# Mutating a minibinder against the fatty acid-binding protein DegV

The target was the fatty acid-binding protein DegV from Aerococcaceae.

Target sequence: MMKIAIITDSTAVLPEEIAGHPDVYQVNLSVQFPDGSSMEDTSDSATLRKFYQELEGMEVLPRTSQPPLGAYYELVDALIAAGYEAILAVHLSGNISGTFSTAQTVLAEYSEQVKVHAIDSKAASVVMTALIREAIRLFEAGETFENVILALEWLAEHSTVYLMVEDLMNLQKGGRLSMGSAVVGQFLKIRPLLYFDEVGSIQVFEKIRTNRKVYQRWVELAQEALKTYPQGIEIKLAHAAAEEDIQQIEALLKEALVWQDSIEVAYLSPVIGTHTGKGAKGFAIIPQIPSKII

Starting binder sequence: MTIIEFLVKLYREYRKQNKDGKKTFRFSFIDKNGDEYSLNFAFKDEKEAKKYAKKLKDLLKEKLGIDAEVSYEQTDPDEYDFYLGQI

Computed backbone of the complex, before any changes:
């Protein structure tokens, strides 16, 4: 079997069983605070809670940095030296970070030595985890590098992430909101339902003014997806220190959809949370890959 | 040419340098949006680094249309580059 490495970034917030996989590797984004101190992105729960508590009180927001070029090159060099014959990268949306473009450009340098490909997740967090989990499953089932790429590109294209934030100013100040200043002004007094569009940009999905109506809309969106994807879907939740709200949302979804399985819930990493703010809630609809692709 | 493509091309030159007997310098610039970028290069001394800062300023204008001052400082060879966006 071909020896294949998977590179991802810290915004995936990989669960332990994926992060511990011997062929999965991670480059880290980082947060730079106004006082000049910095931290690497992390999945540590205690650090995450402290980060969001501190973020809430800040008048001057932190900045974020994509992985350094040096760190990316150092990892790829080490993977080549370790005998990997192919490298598959999975990164957060190329429309909200330069990380995907960096991966694509760096890996191209190695294309005469090993097989390389970079997947733009067109999202972050739980969609990236789903892509990586599926890549592992397919490679271990004996699928070719090329067929896994087709499957993951399909999954990235067909997965949808909805997002609700407490304050649009974090996204606006970070330049990660795809609408102009005049349009943003219309929404500053309400908290609209946002989503990642088909190219991975964050846009307003619908004007919905109450949390209850947003959660009911998420139920409807999942029901619509079950009609669109008769093979099935997964649903996943993400949050920026909004544990109580997420518990309520999970209970609502399970009841309304008669949902038989567990719903995966992830923390948003500090880098993502810098741009969404504390209290952000994400809802992902991730279709099962059709059997004809696998 | 994108700024990432430009930075990667110059980073490839840094990777190819013979660093024996040289010091590592970090070259930084800020674009009009306030985003800060950096590159590392190895040179024998600060005089050579200063000459490169002038060359980099010209390259930024020529290749990217960026009119920015380039600062430099000696750094540890183990320090990475960075790209730092505003919020």

Every complex described here was modeled, and every binding outcome was predicted from those models rather than measured.

## Arginine 15 to leucine and aspartate 81 to leucine

Arg15, in the binder's first helix, lay against target Tyr73 and formed a salt bridge with Asp77. The binder's loop residue Asp81 touched target Pro68 and Leu69 and hydrogen-bonded to the backbone of Leu69 and Gly70.

Our calculations indicated that changing both to leucine strongly disfavored complex formation. No reliable bound arrangement emerged. Leucine's side chain can form neither salt bridges nor hydrogen bonds, so either mutation could have been responsible. The starting design remained the running best.

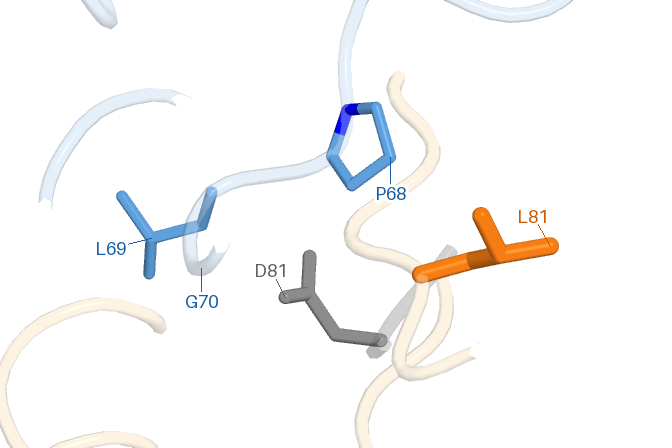
Aspartate 81 to leucine beside target Pro68, Leu69 and Gly70, with the old side chain gray, the new one orange and target residues blue. The close-ups each come from a single predicted structure, whose polar contacts are dashed; the description keeps to bonds found in a majority of the models.

## Tyrosine 11 to leucine

The binder's Tyr11, also in the first helix, rested on Leu69, Gly70 and Tyr73 of a target helix. Replacing it with leucine was flagged for a large predicted loss of affinity.

The mutant could not be placed on the target with confidence and was dropped. Glycine has no side chain, so the surface around target Gly70 may need a broad ring to cover it.

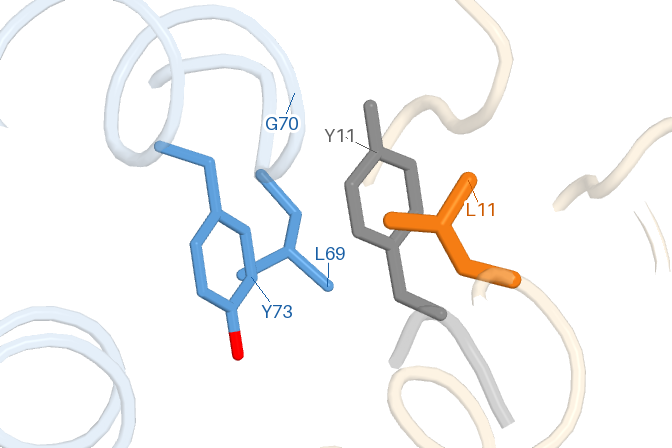
Tyrosine 11 to leucine, with target Leu69, Gly70 and Tyr73.

## Aspartate 35 to asparagine and tyrosine 83 to leucine

Asp35, in the binder's second strand, had no consistent contact with the target. Tyr83, in its fourth strand, made a backbone hydrogen bond to target Ser65 and leaned on Gln66. After both mutations, the binder was predicted to bind more tightly, and this mutant became the running best.

Asn35 only grazed target Arg63. Leu83 formed a backbone-to-backbone hydrogen bond with target Gln66 and nestled against Gln66 and Leu69. A better-seated strand is a plausible explanation, though neither mutation was tested alone.

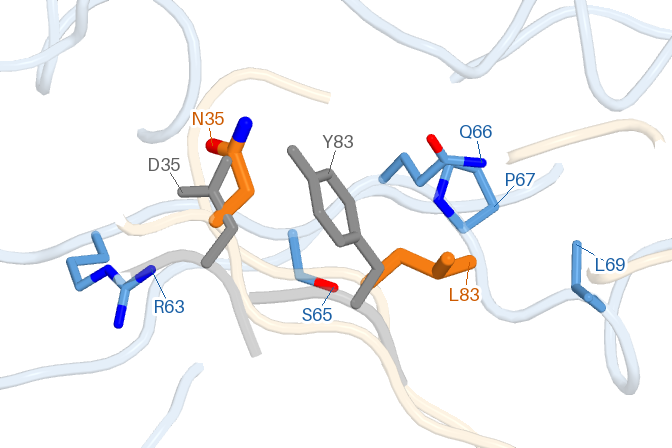
Tyrosine 83 to leucine and aspartate 35 to asparagine, with target Arg63, Ser65, Gln66, Pro67 and Leu69.

## Valine 8 to phenylalanine

In the running best, Val8 of the first helix sat among target Leu69, Tyr73, Thr105 and Val106. The model said that phenylalanine here greatly weakened the interface.

It gave no trustworthy complex to inspect, and valine stayed. The space between these helical target residues probably suits a compact hydrophobic side chain, with too little room for a ring.

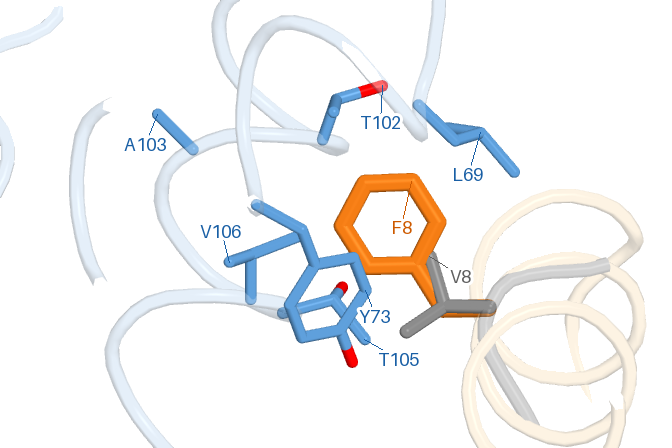
Valine 8 to phenylalanine, laid onto the earlier design's pose, with target Leu69, Tyr73, Thr105 and Val106.

## Leucine 84 to isoleucine

Leu84, in the binder's fourth strand, contacted the target strand residues Gln32, Arg63 and Thr64. Scored against the target, the isoleucine mutant showed a predicted gain in affinity and became the running best.

Ile84 touched target Gln32 and Arg63 but no longer Thr64, so the contacts did not explain the gain. Isoleucine branches close to the backbone and tends to favor strands, which may have steadied this segment in its bound shape.

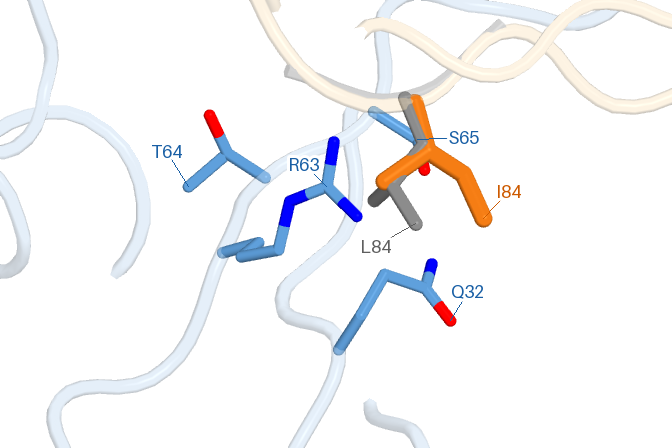
Leucine 84 to isoleucine, with target Gln32, Arg63, Thr64 and Ser65.

## Isoleucine 84 to tyrosine

The binder's new Ile84, resting on target Gln32 and Arg63, was next changed to tyrosine. Our calculations indicated that this disfavored complex formation, so isoleucine was kept.

Tyr84 retained both neighbors and reached target Ser65, but the backbone of binder Gly34 lost its hydrogen bond to target Arg63. The larger ring may have disturbed the fit around that arginine.

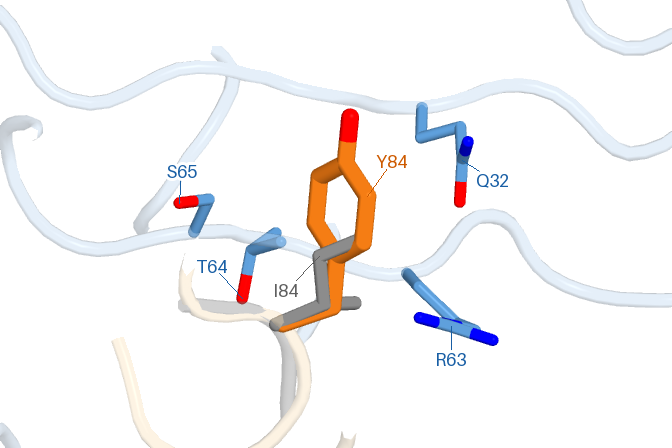
Isoleucine 84 to tyrosine, with target Gln32, Arg63, Thr64 and Ser65.

## Leucine 7 to lysine and isoleucine 87 to glutamate

Leu7, in the binder's first helix, just brushed target Leu69. Ile87, at the end of the binder chain, lay loosely near target Gln66, Ile96, Ser97, Gly98 and Arg176. The pair of mutations was flagged for a steep predicted drop in affinity and was not kept.

Lys7 still only skimmed Leu69, while Glu87 gained a hydrogen bond to target Ser97 and a salt bridge with Arg176. Elsewhere, binder Leu83 lost its backbone bond to target Gln66, and binder Arg15 lost a hydrogen bond to target Tyr110. The new polar contacts may have come at the expense of the existing fit, although the lysine could also have contributed.

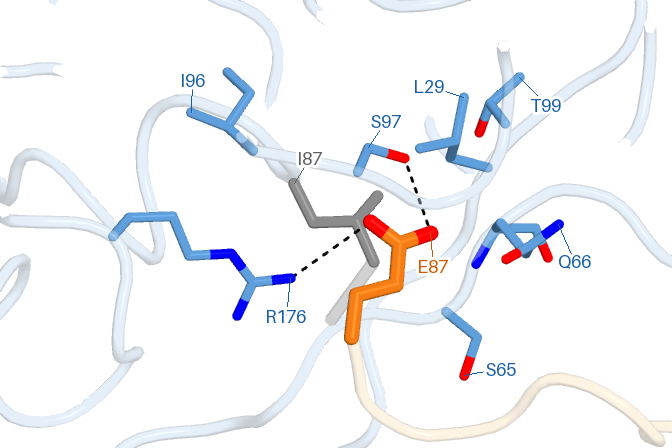
Isoleucine 87 to glutamate, with target Ser65, Gln66, Ile96, Ser97 and Arg176.

## Glycine 85 to histidine and glutamine 86 to glutamate

In the binder's tail, the backbone of Gly85 hydrogen-bonded to target Thr64 and Arg176, while Gln86 lightly touched target Ile96 and Arg176. After these mutations, the binder was expected to bind much more loosely, and the running best stood.

His85 hydrogen-bonded to target Arg63 and Ser65. Glu86 took over the backbone bond to target Thr64, bonded to Gln66, Ser97 and Gly98, and formed a salt bridge with Arg176. The tail seemed to have slipped by a residue, and binder Val8 lost touch with target Tyr73 and Val106. That disrupted packing may have outweighed the added polar bonds.

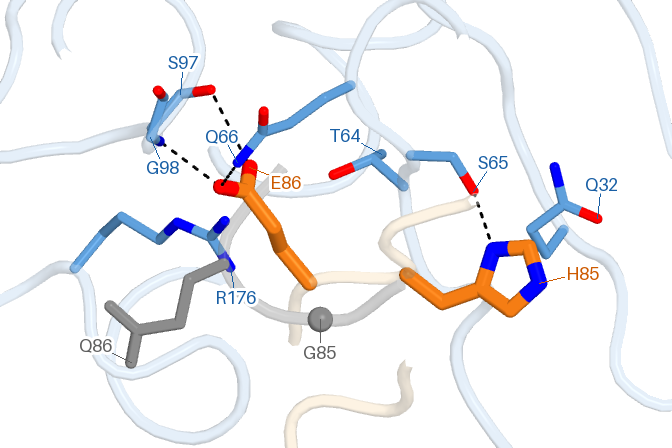
Glutamine 86 to glutamate and glycine 85 to histidine, with target Gln32, Thr64, Ser65, Gln66, Ser97 and Arg176.

## Arginine 15 to lysine and isoleucine 87 to threonine

Binder Arg15 engaged target Tyr73, Asp77 and Tyr110, whereas binder Ile87 made only glancing contacts. The model said that lysine and threonine in their places severely weakened the interface.

This mutant had no dependable bound pose and was discarded. Lysine keeps the positive charge but lacks arginine's flat, hydrogen-bonding head, which may be needed to reach Asp77 and Tyr110 together. The threonine's share of the loss could not be separated out.

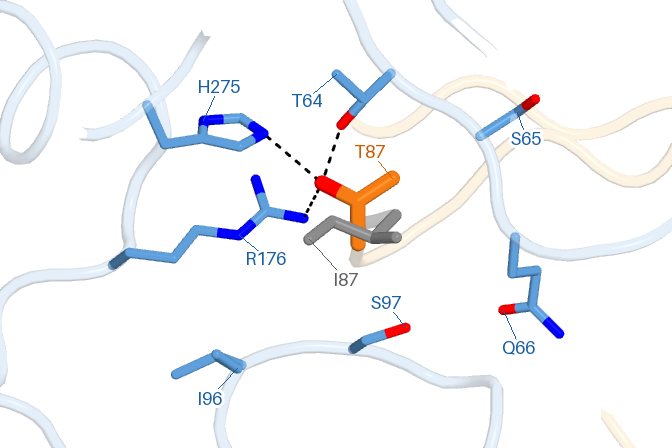
Isoleucine 87 to threonine, with target Gln66, Ile96, Ser97 and Arg176.

## Valine 8 to serine and glutamine 86 to aspartate

Binder Val8 was tucked among target Leu69, Tyr73, Thr105 and Val106, and binder Gln86 hovered by target Ile96 and Arg176. Assessed against the target, the double mutant showed a large computed loss in affinity and was set aside.

Asp86 formed a salt bridge with target Arg176, but Ser8 scarcely reached its neighbors. Binder Tyr11 also came away from target Leu69, and binder Arg12 lost its hydrogen bond to the backbone of target Thr105. Small, polar serine probably underfilled the valine's site, though the aspartate may have mattered too.

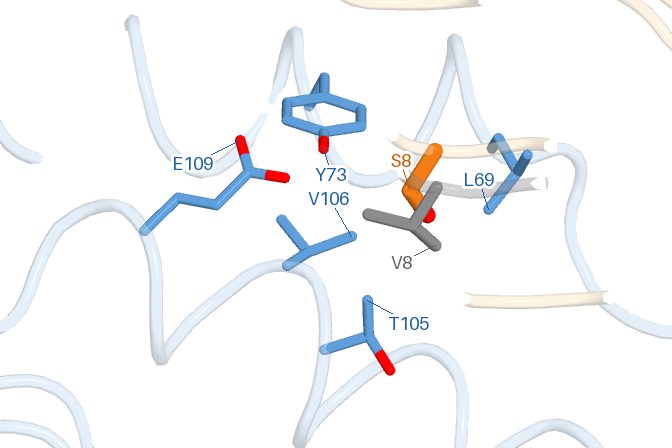
Valine 8 to serine, with target Leu69, Tyr73, Thr105, Val106 and Glu109.

## Tyrosine 11 to asparagine

Binder Tyr11, which covered target Leu69, Gly70 and Tyr73, was changed to asparagine. Our calculations indicated that this heavily disfavored complex formation, and tyrosine stayed.

Asn11 still met Leu69 and Tyr73 but missed Gly70, and binder Arg12 lost its bond to the backbone of target Thr105. Together with the leucine mutant, this suggested that the position needs the ring's breadth, which neither a polar nor a hydrophobic smaller residue supplied.

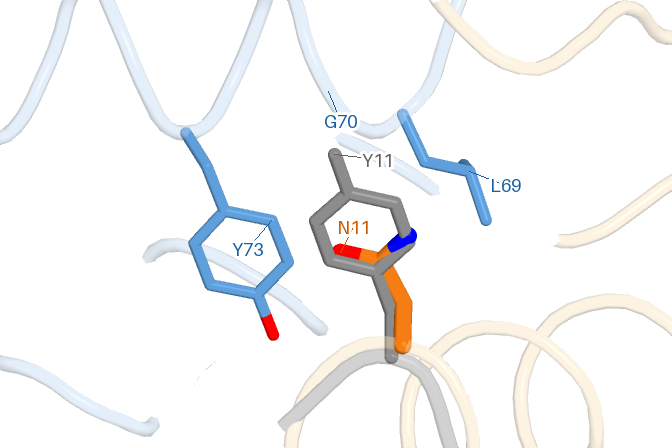
Tyrosine 11 to asparagine, with target Leu69, Gly70 and Tyr73.

## Isoleucine 87 to tryptophan

The binder's terminal Ile87, in faint contact with the target loops around Gln66, Ser97 and Arg176, became tryptophan. This mutation was flagged as making little predicted difference to affinity, so the running best was unchanged.

Trp87 lay against target Leu92, Ile96, Ser97, Arg176, Ile272 and His275, and its backbone hydrogen-bonded to Ser97. So much new contact did not square with the flat result. Perhaps the cost of pinning down a mobile chain end offset the packing.

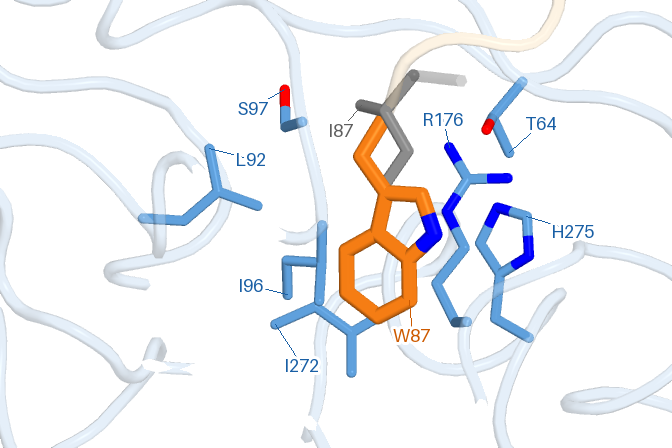
Isoleucine 87 to tryptophan, with target Leu92, Ile96, Ser97, Arg176, Ile272 and His275.

## Isoleucine 4 to valine and glutamine 86 to glutamate

Ile4, early in the binder's first helix, sat on target Ser101 and Thr102, while binder Gln86 grazed target Ile96 and Arg176. After both mutations, the binder was predicted to hold on far more loosely, and neither was carried forward.

Val4 reached only Ser101. The backbone of Glu86 hydrogen-bonded to target Arg176, and binder Glu36 lost a salt bridge with target Arg63. Reduced helix packing, the extra negative charge in the tail, or both could have accounted for the decline.

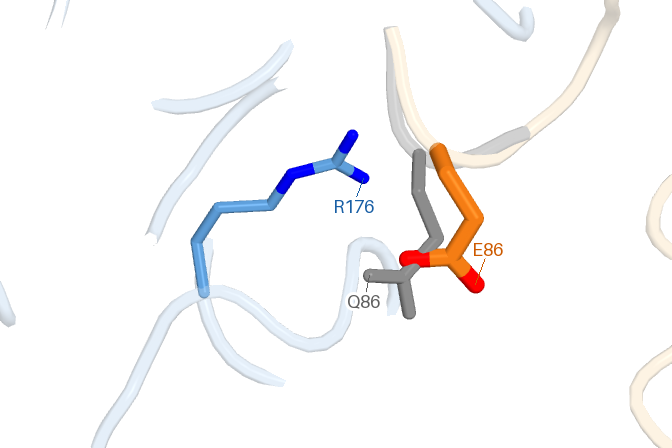
Glutamine 86 to glutamate, with target Arg176.

## Leucine 7 to tryptophan and tyrosine 80 to phenylalanine

Binder Leu7 hardly reached target Leu69. Tyr80, in a binder loop, lay across target Pro68, Gly70 and Ala71 and hydrogen-bonded to Glu74. The model said that the mutations together weakened the interface, so the running best held.

Trp7 pressed against target Leu69, but binder Leu83 lost its contact there. Phe80 kept the ring's packing but had no hydroxyl to bond with target Glu74. Either competition for Leu69 or the missing hydrogen bond might explain the result.

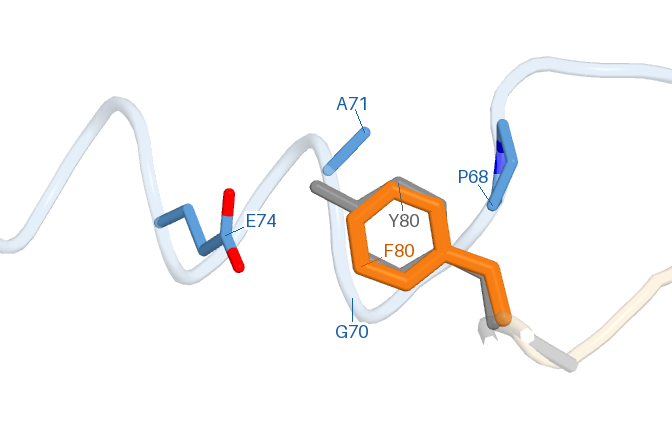
Tyrosine 80 to phenylalanine, with target Pro68, Gly70, Ala71 and Glu74.

## Arginine 15 to glutamate

This mutation reversed the charge of binder Arg15, which leaned on target Tyr73, paired with Asp77 and hydrogen-bonded to Tyr110. Scored against the target, the mutant showed a large predicted loss in affinity and was not kept.

Glu15 put a negative charge near target Asp77. Binder Arg12 picked up contacts with target Tyr73 and Tyr110, but binder Val8 drew away from target Leu69 and Val106. Repulsion in place of a salt bridge probably unseated the helix.

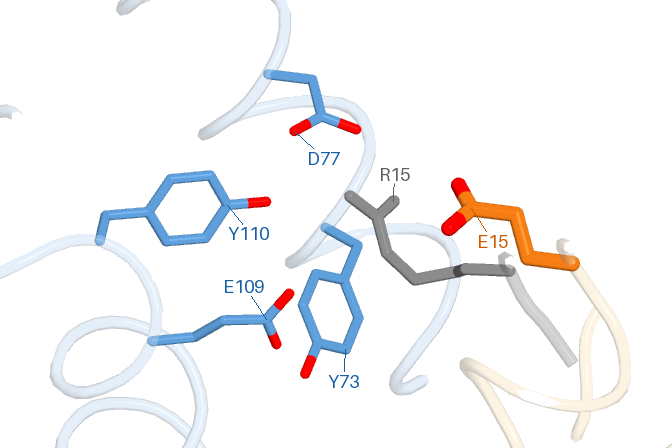
Arginine 15 to glutamate, with target Tyr73, Asp77, Glu109 and Tyr110.

## Aspartate 81 to serine and isoleucine 87 to phenylalanine

Binder Asp81 hydrogen-bonded to the backbone of target Leu69 and Gly70, while binder Ile87 only skimmed the target's loops. Our calculations indicated that mutating both strongly disfavored complex formation, leaving the running best in place.

No convincing bound structure was found. Aspartate is well suited to capping exposed backbone amides at the start of a helix, and shorter, neutral serine may have done this poorly. Tolerance of tryptophan at binder position 87 made the serine the likelier cause, without proving it.

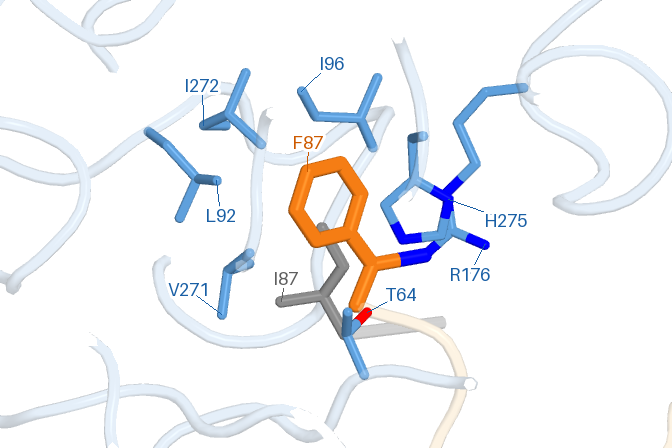
Isoleucine 87 to phenylalanine, with target Leu92, Ile96, Arg176, Ile272 and His275.

## The best design: aspartate 35 to asparagine, tyrosine 83 to leucine and leucine 84 to isoleucine

The best design overall carried these three mutations. It was predicted to bind far better than the starting binder, and its interface was modeled with confidence.

Final binder sequence: MTIIEFLVKLYREYRKQNKDGKKTFRFSFIDKNGNEYSLNFAFKDEKEAKKYAKKLKDLLKEKLGIDAEVSYEQTDPDEYDFLIGQI

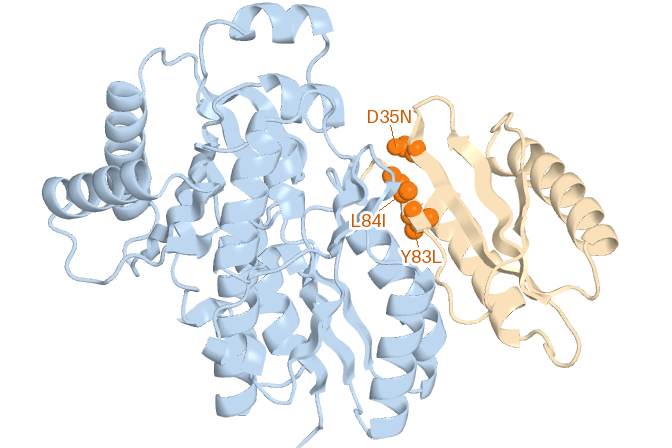
The final complex, with the target pale blue, the binder pale orange and the mutated side chains Asn35, Leu83 and Ile84 as orange spheres.

## What this target wants from a binder

Along the binder's first helix, the predictions favored isoleucine at position 4 against target Ser101 and Thr102, a compact hydrophobic valine at 8, and a broad aromatic ring at 11 over target Gly70. Arginines at binder positions 12 and 15 paired with target Glu109 and Asp77, although Arg12 was never varied.

In the binder's loop, the favored design kept Tyr80 bonded to target Glu74, and Asp81 bonded to the backbone of target Leu69 and Gly70. Aliphatic Leu83 and Ile84, followed by Gly85, laid the binder along target residues 63 to 66, while binder Gly34 and Glu36 held target Arg63. Only the gain from Ile84 was isolated, since Leu83 arrived with Asn35.

The predictions argued against a bulky residue at binder position 8, smaller residues at 11, a negative charge at 15 and tyrosine at 84. Mutants that replaced Asp81 or Gly85, put serine at 8, or added an acid at 86 or 87 also fared badly, though always with a second mutation present. Extra contacts at the tail never brought a predicted gain, so the models favored preserving the helix packing and backbone hydrogen bonds over adding more.